The target is a universal stress protein family protein from Alphaproteobacteria.

Target sequence: MTQCMLLAVDGSQGGDRALEYSIAQVKDRGIELIVAYVIEWSPYSFNTPEENAERHKRRESEISRAKKTIIDPAMEKLAGHNIKAESIVRHGAPVETLNDLAKKHNVDQIVIGRRGQSGIKSLLFGSVAGSLIQTSEVPITVVP

Starting binder sequence: MSDEERARAHKNIVRVLLRLKKKEFEEWRALSEEEWIQIVAENMPGWRVELLGEMRIEYDEEKGIYTIIRDFRLRKIQ

Predicted structure:
Amino acid sequence: MTQCMLLAVDGSQGGDRALEYSIAQVKDRGIELIVAYVIEWSPYSFNTPEENAERHKRRESEISRAKKTIIDPAMEKLAGHNIKAESIVRHGAPVETLNDLAKKHNVDQIVIGRRGQSGIKSLLFGSVAGSLIQTSEVPITVVP
Amino acid sequence: MSDEERARAHKNIVRVLLRLKKKEFEEWRALSEEEWIQIVAENMPGWRVELLGEMRIEYDEEKGIYTIIRDFRLRKIQ
């Protein structure tokens, strides 16, 4: 029986706080950690062979940038705490993709960061967090 | 517990985790349960919010950071 947490990162300060929570929860406990970043699909359609080739190249570039700027820094911090984690970058709709990943990997909870506001009346769940709370089969931890 | 009961027990649960310096911590700590429920409900229109369990507080002395953890179950309003 192995517990598994899915951490959804977005490169924001809220994402950093969510990463720190995840470290504290999994360190030295035999809990698996998956770090995921979802690249939201482009709203434009591509219909010609030339347009489709450009989309493919663009998607490859987006994945490379996400790895360099978002995933690698998170994985380096985890390695500094002796935490082995799997990383995943996917294009897709964020809520659907995160729910699919949670199901595929038998995740026990999804942790998501949100850029929070100080002050009591300014607590905000992002649209992704709110939709995850409504649709996910596992608990959602929101770290504003 | 059946698979359906287990799924129901874990569905629509949110944990709010706040990492706060002392001033903000005291403001959040002073809130009543009803105030916490209202704040979460404002983020989830169309859902009734039920508080689960007690507030948890942790303190990181090195960073001077308080952590408040509260759990809620949400139920869709008919």
């Amino acid at each position: 029986m192995t517990q598994c947490m899915l951490l959804a990162v977005d490169g924001s300060q809220g994402g950093d706080r969510a990463l720190e929570y995840s470290i504290a929860q999994v360190k030295d406990r035999g809990i698996e950690l998956i770090v995921a970043y979802v690249i939201e699909w482009s709203p434009y359609s591509f219909n010609t062979p030339e347009e489709n080739a450009e989309r493919h190249k663009r998607r490859e570039s987006e994945i490379s940038r996400a790895k360099k700027t978002i995933i690698d820094p998170a994985m380096e911090k985890l390695a500094g705490h002796n935490i082995k984690a799997e990383s995943i970058v996917r294009h897709g709709a964020p809520v659907e993709t995160l729910n699919d990943l949670a199901k595929k990997h038998n995740v026990d909870q999804i942790v998501i960061g949100r850029r929070g506001q100080s002050g009591i009346k300014s607590l905000l769940f992002g649209s992704v967090a709110g939709s995850l709370i409504q649709t996910s089969e596992v608990p959602i931890t929101v770290v504003p | 517990m059946s698979d359906e009961e287990r799924a129901r027990a874990h569905k629509n649960i949110v944990r709010v985790l706040l990492r706060l310096k002392k001033k903000e911590f005291e403001e959040w700590r002073a809130l009543s349960e009803e105030e916490w429920i209202q704040i979460v409900a404002e983020n989830m229109p169309g859902w009734r919010v039920e508080l689960l369990g007690e507030m948890r507080i942790e303190y990181d002395e090195e960073k001077g950071i308080y952590t408040i953890i509260r759990d809620f179950r949400l139920r869709k309003i008919q």

All structures and outcomes here are computed, so each verdict reflects a predicted interface score and not a measured affinity.

## Mutant 1: N to F at position 12

The first substitution is N to F at position 12, in a binder loop where the asparagine hydrogen-bonds to the backbone of target I133 and Q134. It is expected to hurt greatly, and the starting design remains the parent sequence. The mutant cannot be placed on the target with confidence, so its contacts are unknown. A likely cause is that a phenyl ring cannot replace the amide's hydrogen bonds.

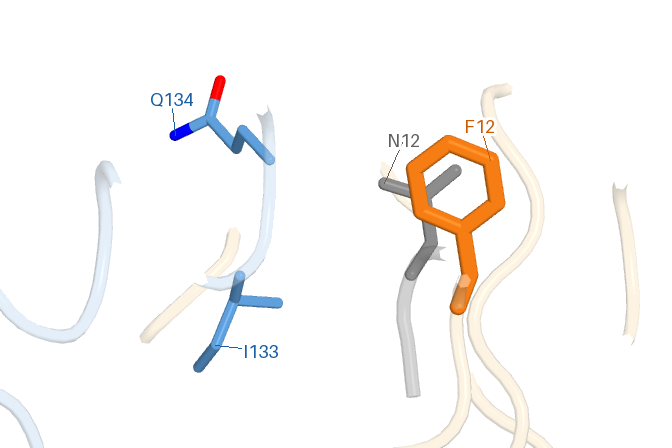
N to F at position 12, with the old side chain in gray, the new one in orange, and target I133 and Q134 in blue. In every panel, a dashed line is a polar contact in that particular model; the text counts only contacts that most of the models share.

## Mutant 2: R to Y at position 15

R15, in the binder's first strand, pairs its backbone with target I140 and V142 and rests against T141. Changing it to Y is computed to be strongly unfavorable. The tyrosine keeps these contacts and adds target P139, but binder R19 loses its salt bridge to target E20, and binder V14 leaves target F125. The rigid ring may unsettle the strand.

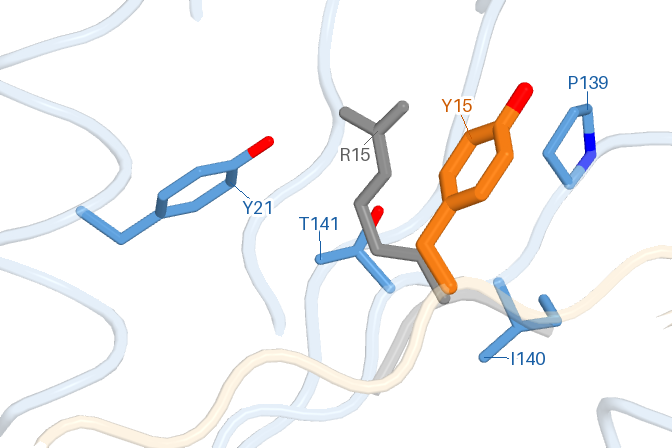
R to Y at position 15, with target Y21, P139, I140 and T141.

## Mutant 3: K to N at position 11

K to N at position 11 shortens a loop residue that only grazes target Q134, S136 and E137. The mutant is inferior to the parent sequence by the score. N11 brushes target S136, E137 and V138, while binder N12 loses its bond to target Q134 and binder V14 its contact with F125. The cost may therefore be indirect, arising from a shift in the loop.

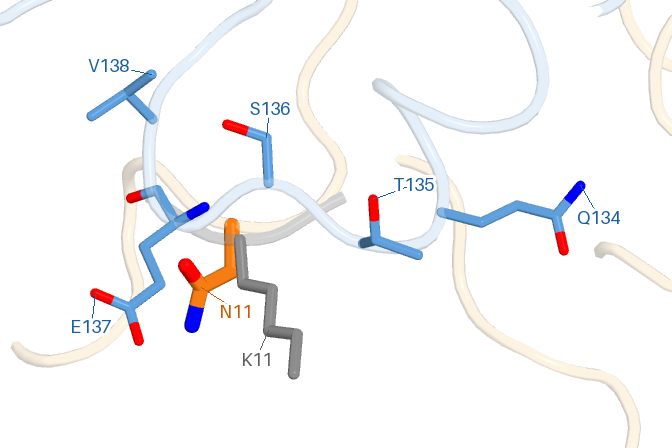
K to N at position 11, with target Q134 through V138.

## Mutant 4: E to K at position 27

In the binder's second helix, E27 lies against target I120, and changing it to K reverses its charge. The score is essentially unchanged, and the substitution is not kept. Lysine touches the same isoleucine, suggesting that this contact uses the side chain's hydrocarbon stem and depends little on charge.

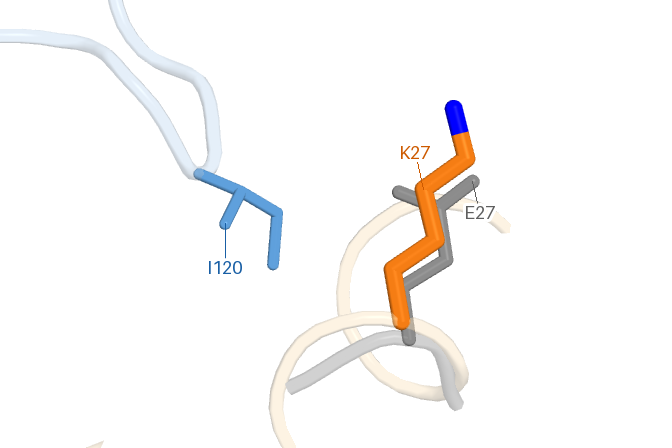
E to K at position 27, with target I120.

## Mutant 5: R to F at position 6

R to F at position 6 replaces a residue of the first helix that has no lasting contact with the target. This is expected to enhance affinity, and the mutant becomes the parent sequence. F6 settles against target Q109 and P139, and binder A9 and K11 gain contacts with target P139 and E137, respectively. Aromatic rings pack well against proline, which plausibly outweighs the lost links from binder N12 to target Q134 and from binder M44 to target G130.

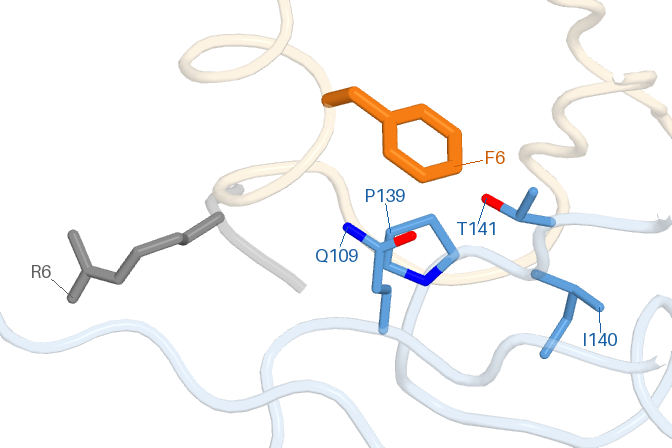
R to F at position 6, with the old binder laid onto the new pose beside target Q109, P139, I140 and T141.

## Mutant 6: L to W at position 31

In the new parent sequence, loop residue L31 has no consistent partner on the target. Enlarging it to W is computed to be neutral, so leucine stays. W31 and binder I39 both reach target L123, while binder V14 and W28 lose target F125 and L124, respectively. The gains and losses may simply cancel.

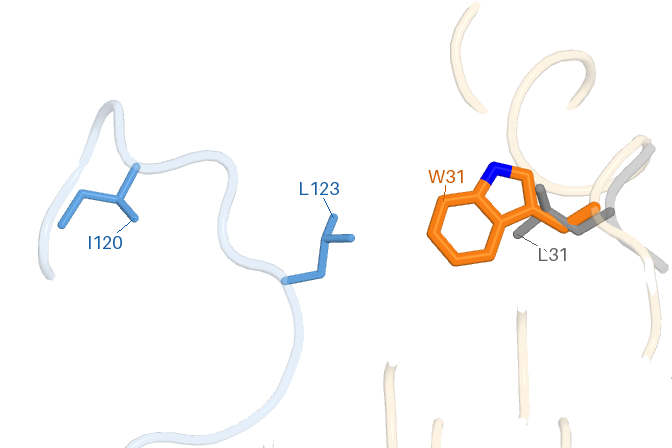
L to W at position 31, with target I120 and L123.

## Mutant 7: W to I at position 28

W to I at position 28 shrinks a side chain in the second helix that leans on target I120 and L124. Affinity is expected to fall sharply. The prediction gives no reliable binding arrangement for this mutant. Isoleucine is still hydrophobic, so the broad indole ring is probably what matters, either to cover the target loop or to support the binder's own fold.

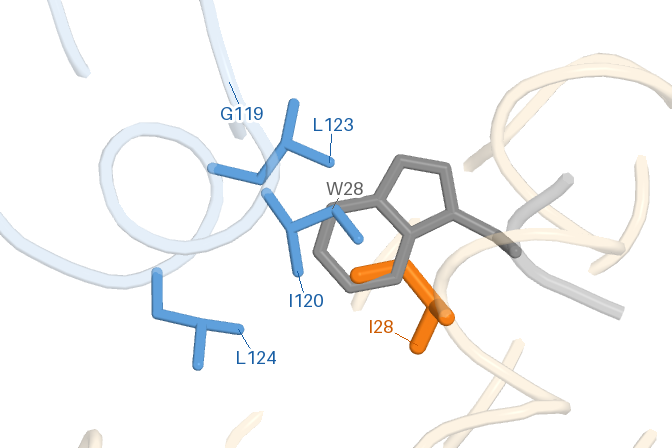
W to I at position 28, with target G119, I120, L123 and L124.

## Mutant 8: L to Q at position 20

L to Q at position 20 puts a polar group at a first-strand site without a persistent target contact. It is expected neither to help nor to hurt, and is not carried forward. Glutamine also stays off the target, which may explain the tolerance, although other binder contacts reshuffle around target L123, L124 and F125.

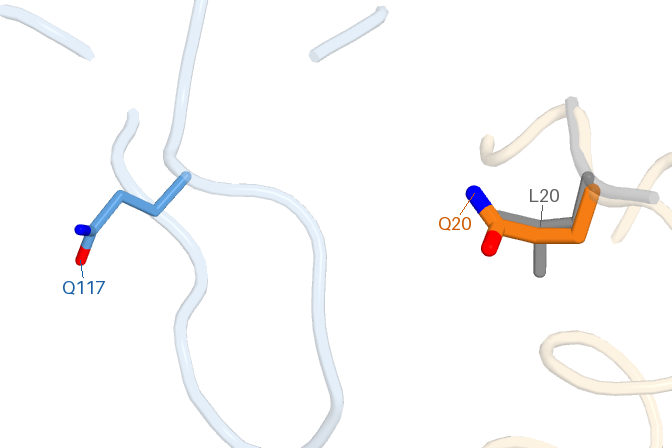
L to Q at position 20, with target Q117.

## Mutant 9: V to F at position 16

V16 projects from the binder's first strand onto target F125. Replacing it with F is computed to be unfavorable. The ring touches target L123, F125 and V142, and binder I39 gains L123, but binder W28 and I39 lose target L124, and binder V14 loses F125. Crowding is possible, though the neutral mutant 8 has the same losses, so the contacts alone do not explain the result.

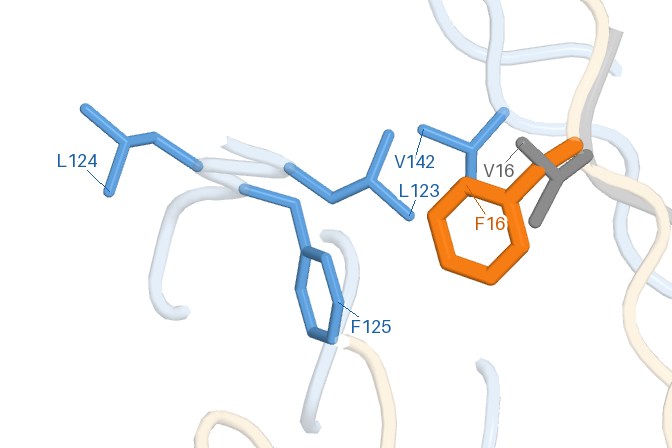
V to F at position 16, with target L123, L124, F125 and V142.

## Mutant 10: I to E at position 13

I to E at position 13 alters a first-strand residue that covers target P139 and shares a backbone hydrogen bond with I140. By the score, the mutant is far inferior. The backbone bond survives, but the proline contact disappears. Elsewhere, binder F6 gains target I140 and binder V14 loses F125. A carboxylate is probably a poor match for this nonpolar patch, where burial would strip it of water.

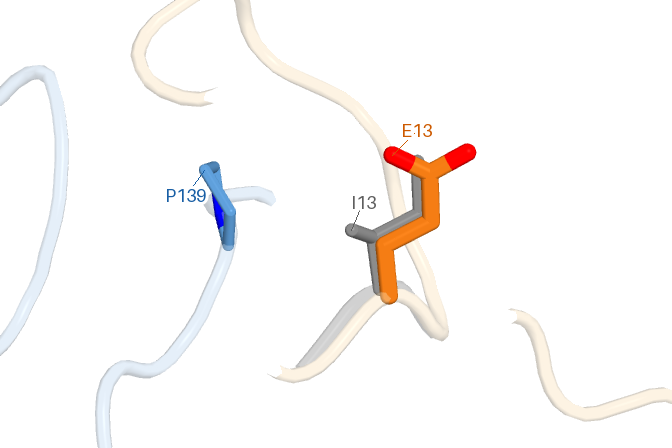
I to E at position 13, with target P139.

## Mutant 11: E to L at position 24

E24, in the binder's second helix, makes no sustained contact with the target. Changing it to L leaves predicted affinity about the same, and the parent sequence stands. Leucine just skims target G119, likely burying too little surface to matter. Binder W28, L31 and I39 pick up target K121, and binder V14 loses F125, with no evident net effect.

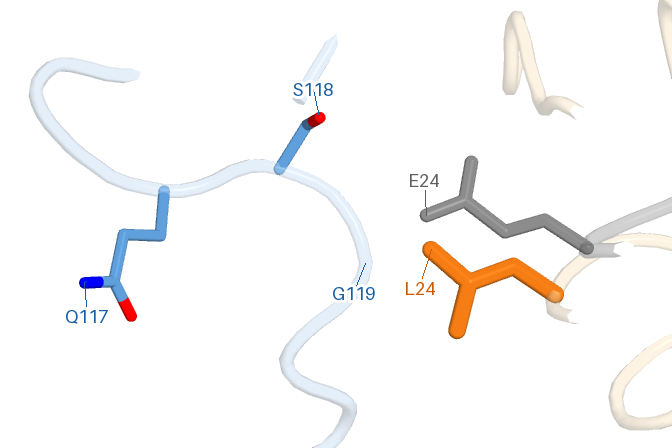
E to L at position 24, with target Q117, S118 and G119.

## Mutant 12: N to I at position 12

N to I at position 12 replaces the loop asparagine, which in this parent sequence bonds to the backbone of target I133. The substitution is expected to reduce affinity greatly. Isoleucine makes only glancing contact with I133, and binder V14 slips off target F125. Two differently shaped nonpolar residues have now been costly here, suggesting that the site needs the amide's hydrogen bonding, or perhaps the loop shape that asparagine allows.

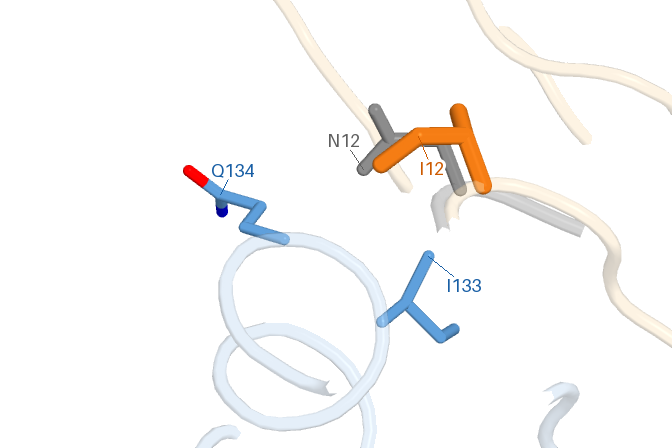
N to I at position 12, with target I133 and Q134.

## Mutant 13: H to G at position 10

H to G at position 10 removes a loop side chain that lightly brushes target E137, V138 and P139. The mutant is superior by the score and becomes the parent sequence, retaining F6. Glycine is just as marginal a contact, but binder N12 regains its bond to target Q134 and binder M44 returns to G130, while binder A9 leaves P139. Glycine's backbone freedom may let the loop seat N12 better.

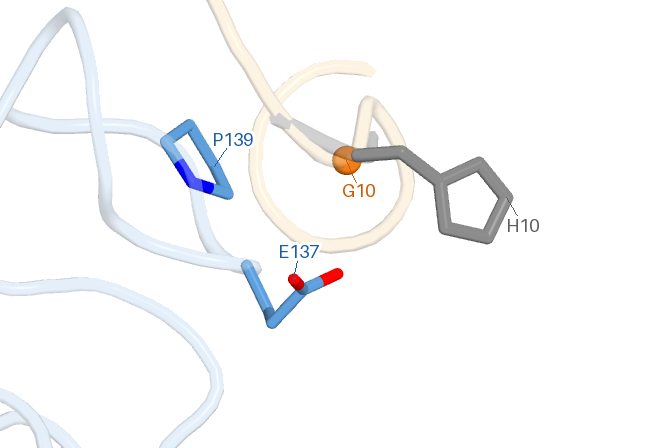
H to G at position 10, with target E137 and P139.

## Mutant 14: A to P at position 7

A7, in the binder's first helix, lies just within reach of target Q3, D108 and P139. Exchanging it for P is expected to hurt substantially. The proline presses on target P139, but salt bridges are lost between binder D3 and target R29 and between binder K63 and target E20. Lacking a backbone NH, proline may distort the helix that presents F6.

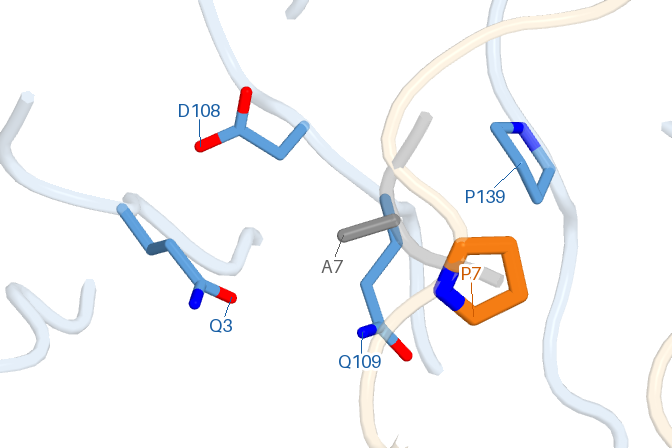
A to P at position 7, with target Q3, D108, Q109 and P139.

## Mutant 15: L to Y at position 31

L to Y at position 31 changes a loop residue that now rests on target K121. The mutant scores about level with the parent sequence and is not adopted. Tyrosine keeps the lysine contact, and binder N43 trades packing against target L123 for a hydrogen bond to the K121 backbone, apparently an even exchange.

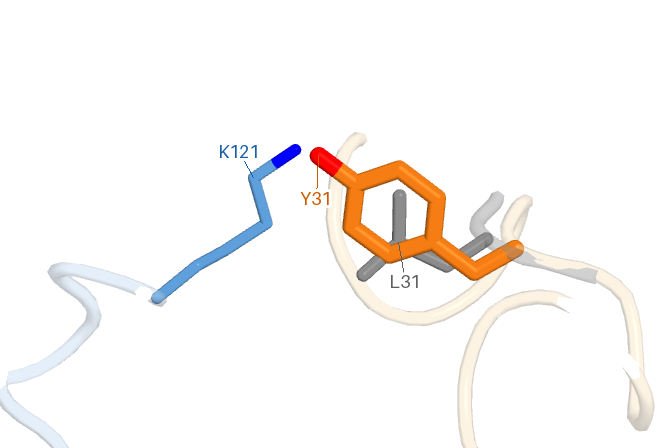
L to Y at position 31, with target K121.

## Mutant 16: L to V at position 31

L to V at position 31 shortens the same side chain next to target K121. The computed effect is negligible, and leucine is retained. V31 and binder W28 meet target I120, binder I39 and N43 gain interactions with target L123, and some contacts with target L124 and F125 lapse. Since W, Y and V are all tolerated, this target loop seems able to adapt to different sizes here.

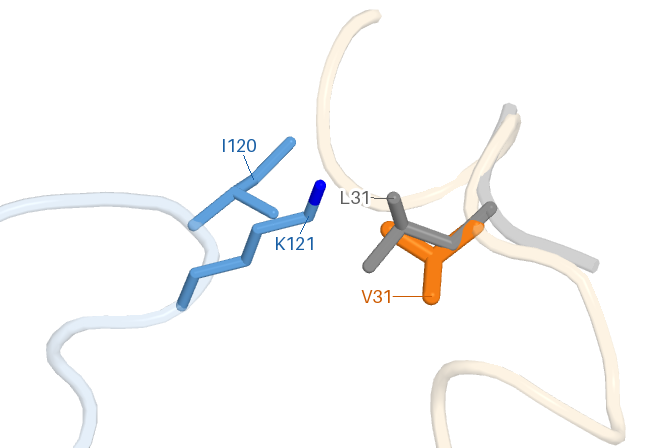
L to V at position 31, with target I120 and K121.

## The resulting design and the target's preferences

The best design is mutant 13, which carries R to F at position 6 and H to G at position 10. It is far superior to the start by the score, and its interface is predicted with confidence.

Final binder sequence: MSDEEFARAGKNIVRVLLRLKKKEFEEWRALSEEEWIQIVAENMPGWRVELLGEMRIEYDEEKGIYTIIRDFRLRKIQ

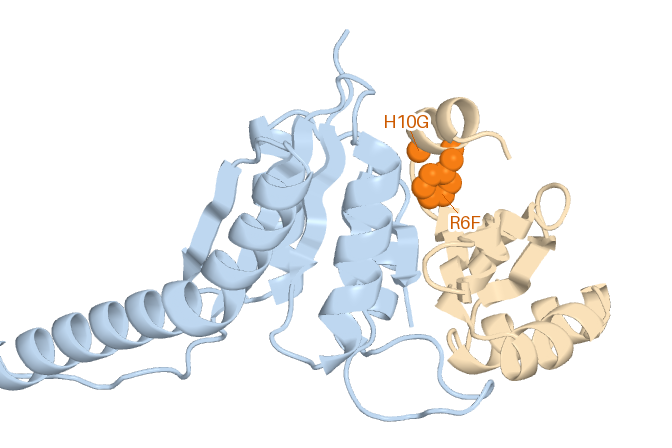
The whole final complex, with the target in pale blue, the binder in pale orange, and side chains that differ from the start as orange spheres.

The predictions favor a binder strand, through I13, R15 and L17, that pairs its backbone with target I140 and V142. Along it, they prefer nonpolar isoleucine at 13 over target P139, arginine over tyrosine at 15, and compact valine at 16. Ahead of the strand, they favor an aromatic ring at 6 against target Q109 and P139, glycine at 10, and asparagine at 12 to bond with the backbone of target I133 and Q134.

A second modelled surface surrounds target L124 and F125, using binder V14, V16, W28, I39, V40, N43 and M44, with the large tryptophan strongly preferred over isoleucine at 28. Binder positions 20, 24, 27 and 31 tolerate the substitutions tried but gain nothing from them. The predictions argue against nonpolar residues at 12, negative charge at 13, aromatic bulk at 15 or 16, asparagine at 11, and proline in the helix at 7, even where the new side chain touches more of the target.